A serine on one of the target's helices sits at the heart of this site, with nanobody side chains gathered around it and a lysine toward either edge. The target is a putative nif11-like leader peptide domain protein from an unclassified Synechococcus, possibly just one domain of it. All structures and binding effects here come from computer prediction, not from bench measurements.

Target: MTDSSPSNKLINFCKLLDESNDLQSQIKQATTPKQIIAIAASNGRKISYKELRIWSKELKAPYFPWAEKGNEWRRNFFS

Starting nanobody: QVQLQESGGGLVQAGGSLRLSCAKSGRGFSTYVMGWFRQAPGKEREFVAAIIWSSGTANYADSVKGRFTILRDKGMNTAYLQMNSLEPEDTAVYYCAALLISDSTDEFEEFWGQGTQVTVSS

Modelled complex:
């Protein structure tokens, strides 16, 4: 039942981020997961909290708030 | 219970303007994002614009940047899409969409309006 790959909507959002410095800046400044979900939704890409949390370990691009932080910091961001 | 009430569509001449409205009614949900998608005949539904409710940050599809402006009025729970310099390719059914959060479950839910026709003649 559990899919080991991210959803098409999460993949699509990441592709959009790679193309947009403005969106990268918005994501970098996010302080909660709900803010990231809102940014994605405000660009027409619906993603879930659960999916974002599960895949956060694989989302290592420098514009994510947890980039270059330890696992403890990342876990706390999603708490 | 929750409804998105849309208004403002119609027929307009190329180069003209229209303003769409979308008002959220009902209890039990708080607005996180509101926006519009559109669907022209024979085409996939596409993103137009949306606004983050708390911050007022707006995002637009490339095809409408500089011509459309999305605004919100938090007191009236209403979003507005100001559409200027309309072109015939803007002809579509415009659907208000909202990402809301349930007050009881803290889960996001997606809601859609009924759609309104916008027709831009040459």
């Amino acid at each position: 039942m559990t899919d080991s790959s991210p959803s098409n909507k999460l993949i699509n959002f990441c592709k959009l981020l790679d193309e947009s410095n403005d969106l990268q800046s918005q994501i970098k400044q996010a302080t909660t997961p709900k803010q990231i979900i809102a940014i994605a939704a405000s660009n027409g890409r619906k993603i879930s909290y659960k999916e974002l949390r599960i895949w956060s370990k694989e989302l290592k691009a420098p514009y994510f708030p947890w980039a270059e932080k330890g696992n403890e910091w990342r876990r706390n961001f999603f708490s | 219970q929750v409804q998105l009430q849309e208004s403002g569509g119609g027929l307009v001449q190329a180069g003209g303007s229209l303003r769409l409205s979308c008002a959220k009614s009902g209890r039990g949900f708080s607005t996180y994002v509101m926006g519009w998608f559109r669907q022209a005949p024979g085409k996939e539904r596409e993103f137009v614009a949306a606004i983050i409710w708390s911050s007022g940050t707006a995002n637009y599809a490339d095809s409408v940047k500089g011509r459309f402006t999305i605004l919100r009025d938090k007191g009236m729970n209403t979003a507005y899409l100001q559409m200027n310099s309309l072109e015939p390719e803007d002809t579509a059914v415009y659907y208000c969409a909202a990402l809301l959060i349930s007050d009881s479950t803290d889960e996001f839910e997606e809601f859609w309006g009924q759609g309104t026709q916008v027709t831009v003649s040459s």

Numbering runs sequentially along each chain, not by an antibody scheme. That serine is target S42, initially touched by the binder's V33, F47, A50, I52 and N59. The lysines are target K34, met by the binder's CDR1 and CDR3, and K46, met by CDR3. Every change is made in the binder, starting from the best design so far, the incumbent.

Trial 1 models A50K/D106K, which appears to impair binding severely. Binder A50 in CDR2 rests against target S42, and D106 in CDR3 forms a salt bridge with target K34. The variant has no reliable pose. A long lysine may crowd S42, and the reversed charge may repel K34, but the two effects cannot be separated.

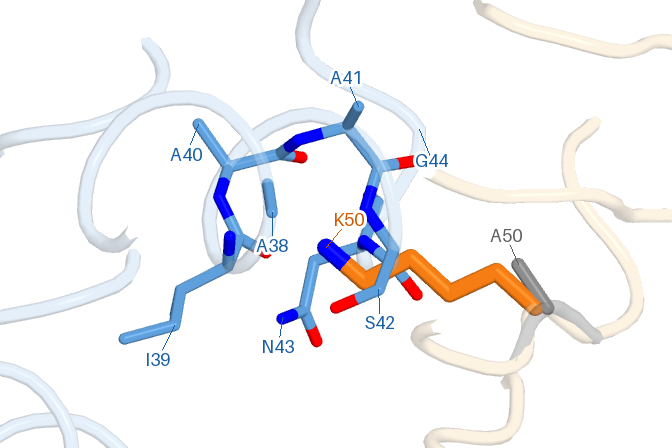
A50K laid onto the earlier design's pose near target A38 through G44, with the old side chain gray, the new one orange and target residues blue. Throughout, dashed lines are the polar contacts of just the one model drawn; the text follows the consensus of the predictions, so the two can differ.

In trial 2, N59D is predicted to be a far worse binder than the incumbent. This CDR2 asparagine hydrogen bonds to target S42 and lies against N43. Aspartate is similar in size but is charged and cannot donate a hydrogen bond. No dependable pose emerges, suggesting that the neutral amide matters.

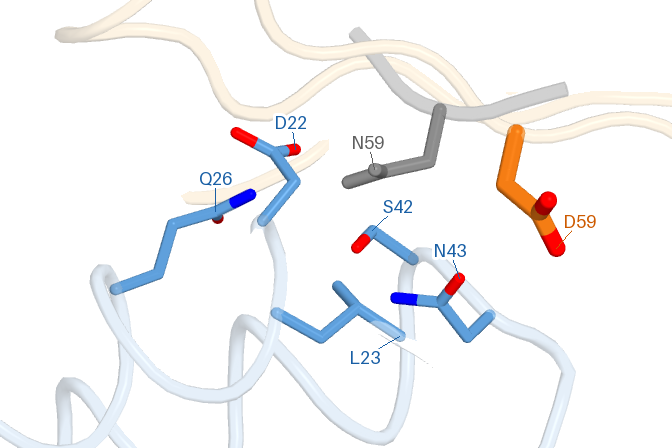
N59D with target D22, L23, Q26, S42 and N43.

Placing L99V in the incumbent, in trial 3, shifts predicted binding unfavorably. The CDR3 leucine only grazes target I37 and A41, yet with valine the complex cannot be placed with confidence. Such light contacts explain little, though a shorter, beta-branched residue might support the loop less well.

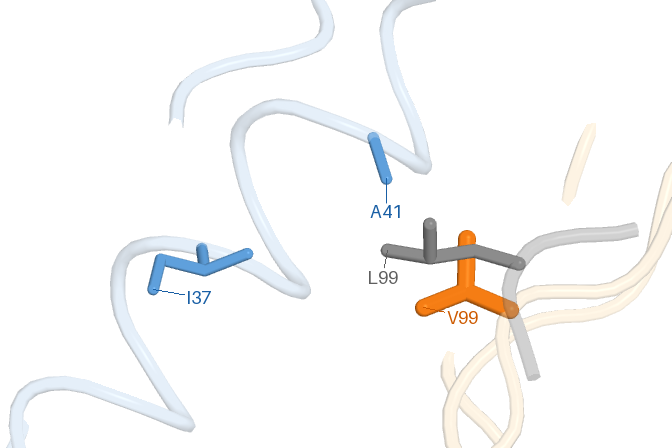
L99V with target I37 and A41.

Trial 4 models V33G, and binding appears to fall sharply. Binder V33 in CDR1 nestles against target A38, A41 and S42, small residues that offer a shallow surface for a compact hydrophobic group. Glycine leaves no convincing pose, probably because that patch goes uncovered.

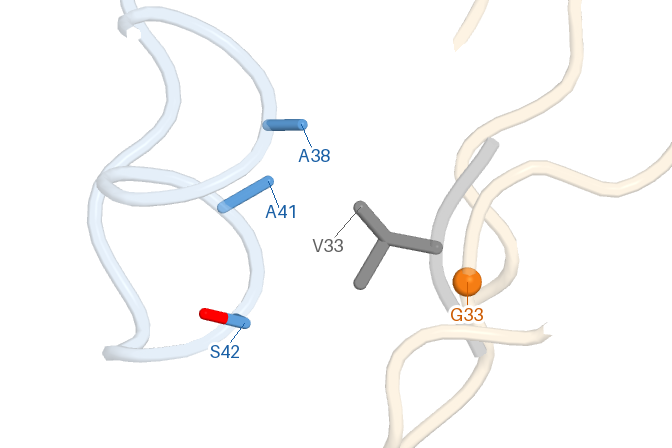
V33G with target A38, A41 and S42.

The Y32D variant of trial 5 is predicted to bind better than the incumbent, and replaces it. The CDR1 tyrosine simply leans on target K34, whereas aspartate forms a salt bridge with it. The neighborhood adjusts too: binder D106 gives up its own bridge to K34 and touches target S48, binder F108 leaves K34, and binder I101 settles onto target I37 and A38. The gain may reflect both the new charge pairing and this repacking.

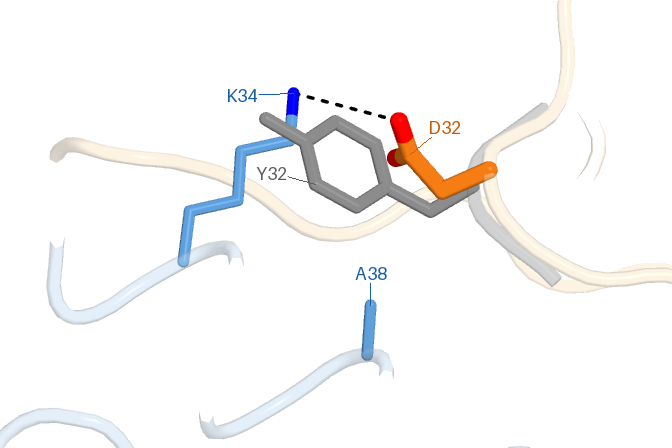
Y32D with target K34 and A38.

In trial 6, E110Q moves computed binding in the unfavorable direction. The CDR3 glutamate now has a salt bridge with target K46, which glutamine reduces to a hydrogen bond. Binder D103 gains a bridge to target K34, and binder D106 a hydrogen bond to the backbone of target Y49, but these evidently do not compensate. The charge seems useful in this version of the loop.

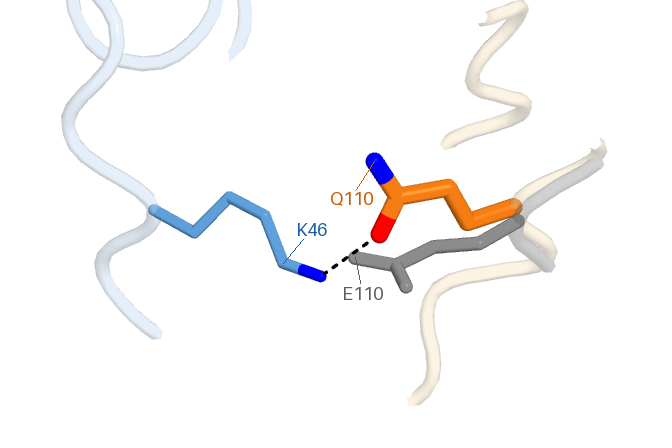
E110Q with target K46.

Trial 7 models A50G, which appears to enhance binding and is carried forward. Alanine presses on target S42, while glycine hardly meets it. Lost contact is no explanation in itself, but removing the methyl group may let the helix sit more comfortably. A cramped spot would also fit the earlier result with lysine.

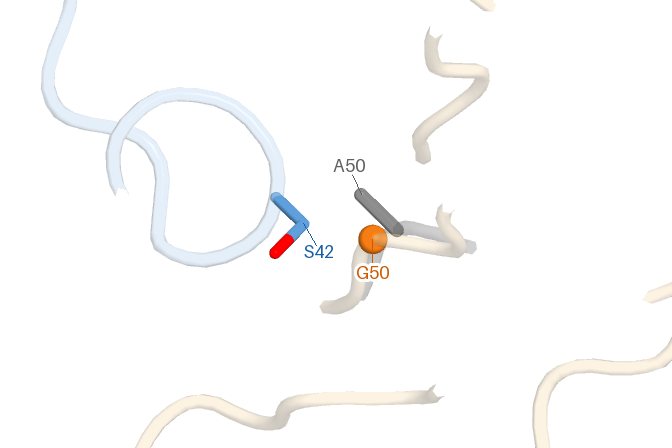
A50G with target S42.

With S102T, trial 8 gives about as good a predicted binder as the incumbent, which stays. Neither side chain at this CDR3 position has a lasting contact with the target. Binder I52 loses its contact with target S42, at no evident cost.

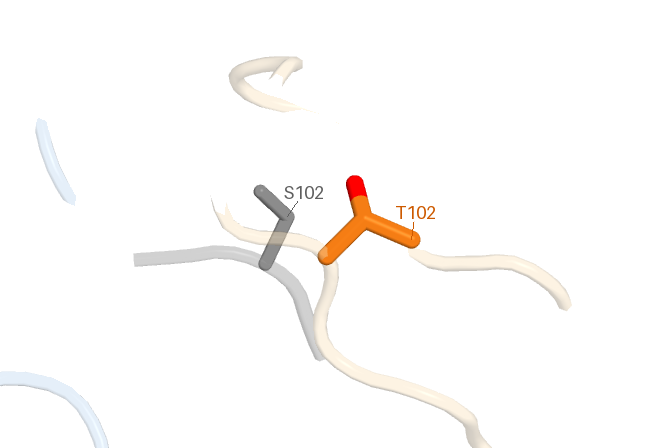
S102T, with no target residue close enough to draw.

Putting N59L/L99V into the incumbent, in trial 9, lowers predicted binding greatly and leaves no trustworthy pose. Leucine cannot reproduce binder N59's hydrogen bond to target S42, and valine shortens binder L99, which by now touches target K46. L99V has already fared poorly alone, so the blame cannot all go to N59L, although the result fits a need for the amide.

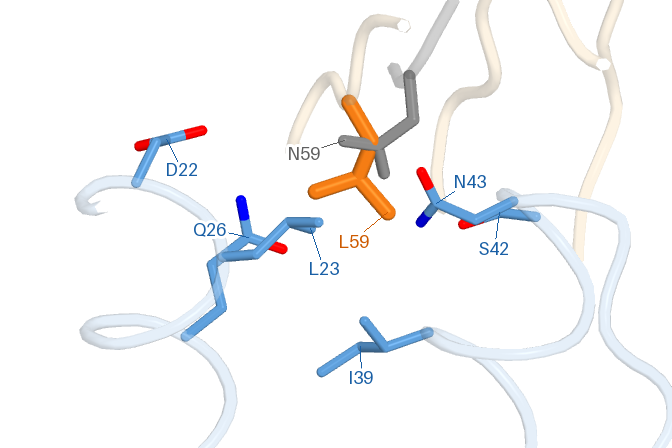
N59L with target D22, L23, Q26, I39, S42 and N43.

Trial 10 models I101F, and it appears to weaken binding. This CDR3 isoleucine lies against target K34, I37 and A38 and hydrogen bonds to K34 through its backbone. Phenylalanine keeps only the packing on K34. Binder I52 also loses target A38, and binder D106 loses its contacts with target K50. The flat ring probably fits the helix surface less well than a branched aliphatic chain.

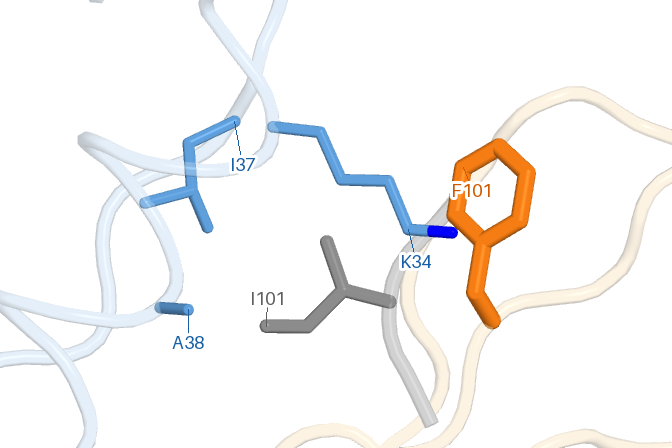
I101F with target K34, I37 and A38.

In trial 11, L99F/D106N is predicted to be the better binder and becomes the incumbent. Binder position 99 moves from target K46 to A41, while position 106 trades hydrogen bonds with target S48 and the K50 backbone for packing on Y49. Binder F108 leaves target I47 and S48 and gains A41, the binder's framework F37 reaches target G44, and binder I52 loses target A38. More aromatic cover over A41 is a plausible benefit, and would fit valine's poor showing at 99, but neither change is tested alone.

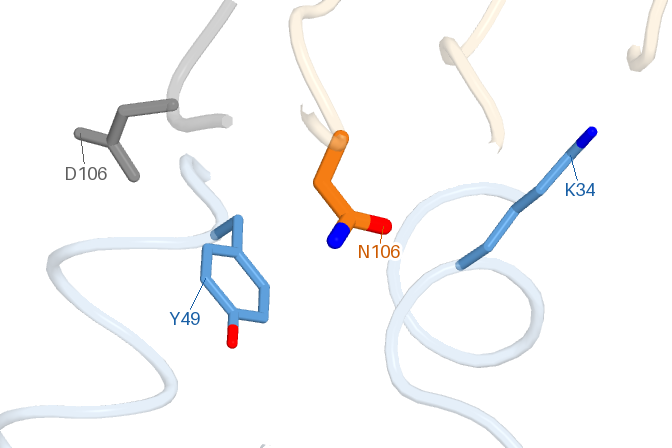
D106N with target K34 and Y49, the old binder laid onto the new pose.

Adding A58T/E110Q in trial 12 leaves predicted binding about where it is, and the pair is not kept. Binder position 58 in CDR2 makes no stable target contact with either side chain. At binder position 110, the salt bridge to target K46 gives way to a glancing touch, apparently without penalty.

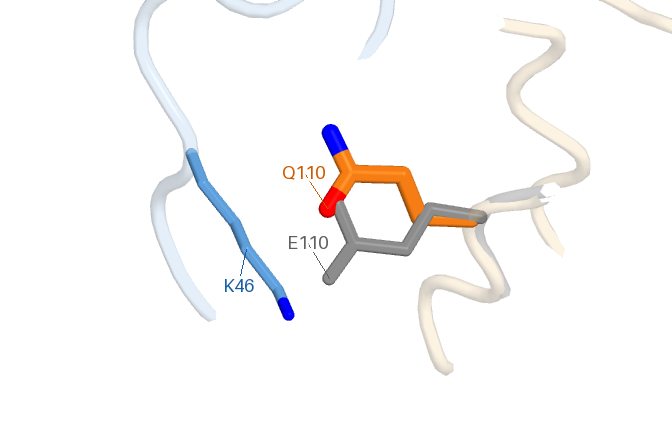
E110Q with target K46.

Trial 13 models V33Y, which appears to impair binding drastically. Valine's fit against target A38, A41 and S42 is replaced by no credible pose at all. Tyrosine is probably too large for the space. Taken with the glycine result, this suggests a narrow size window.

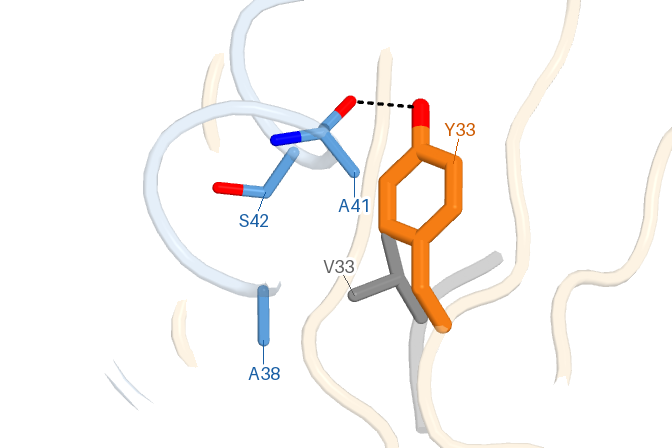
V33Y with target A38, A41 and S42.

E110Q alone, in trial 14, is predicted to bind about as well as the incumbent and is not adopted. Glutamine again only brushes target K46, where glutamate forms a salt bridge. The same change is costly in trial 6, so the bridge's worth seems to depend on its surroundings, perhaps on the CDR3 repacking in trial 11.

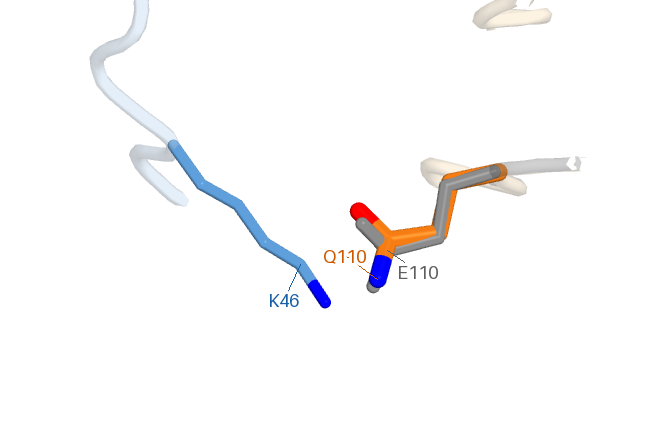
E110Q with target K46, in the design carrying F99 and N106.

In trial 15, S55D/A58T leaves computed binding essentially level, so the incumbent stands. Neither CDR2 position engages the target steadily before or after, which probably explains why even a new charge makes little difference.

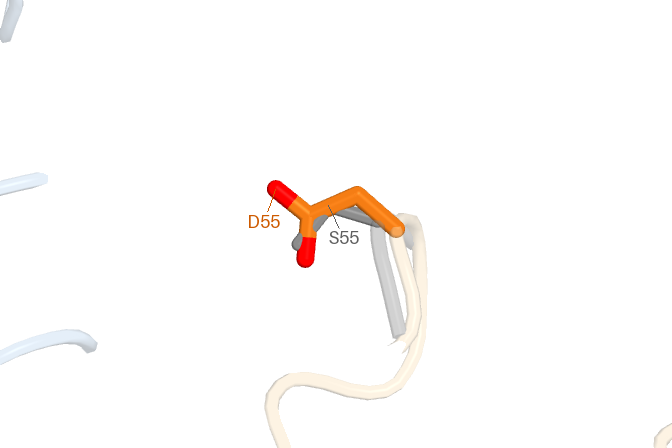
S55D, with no target residue near enough to draw.

Trial 16 models A58T by itself, and binding appears unaffected. Threonine, like alanine, finds no consistent partner on the target, in line with both pairs that include it. It is not carried forward.

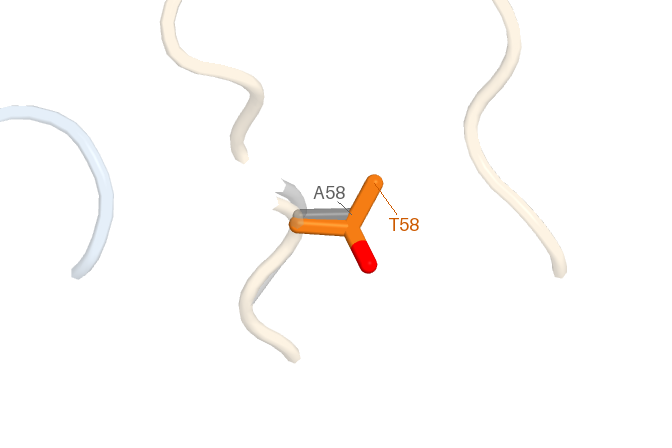
A58T, with no target residue within drawing range.

The best design overall is the one from trial 11, carrying Y32D/A50G/L99F/D106N. It is predicted to bind far better than the starting nanobody, and its interface is modeled with confidence.

Final nanobody: QVQLQESGGGLVQAGGSLRLSCAKSGRGFSTDVMGWFRQAPGKEREFVAGIIWSSGTANYADSVKGRFTILRDKGMNTAYLQMNSLEPEDTAVYYCAAFLISDSTNEFEEFWGQGTQVTVSS

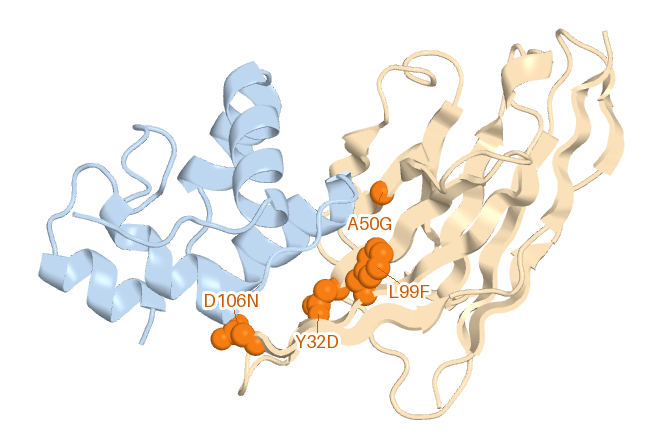
The whole final complex, with the target pale blue, the binder pale orange and side chains that differ from the start as orange spheres.

What the predictions favor for this target is a close fit along the helix from K34 to N43. In the binder, that means a compact valine at 33 over target A38, A41 and S42, glycine at 50 to leave room for S42, and asparagine at 59, which in the final model hydrogen bonds to target Q26 and S42. Isoleucine is preferred over phenylalanine at 101, against target K34, I37 and A38. Binder F99 and F108 cover target A41, though the support for F99 comes only in combination with N106. Binder F37, F47 and I52 complete the packing around target I39 to G44, but are not varied here.

At the edges, the predictions favor acidic partners for the target's lysines. Binder D32 pairs with K34, joined by D103, while binder E110 pairs with K46 but seems dispensable in the final design. Binder positions 55, 58 and 102 tolerate the changes tried without offering a gain. The things to avoid are glycine or a large ring at 33, loss of the amide at 59, valine at 99, phenylalanine at 101, and the combination of lysines at 50 and 106.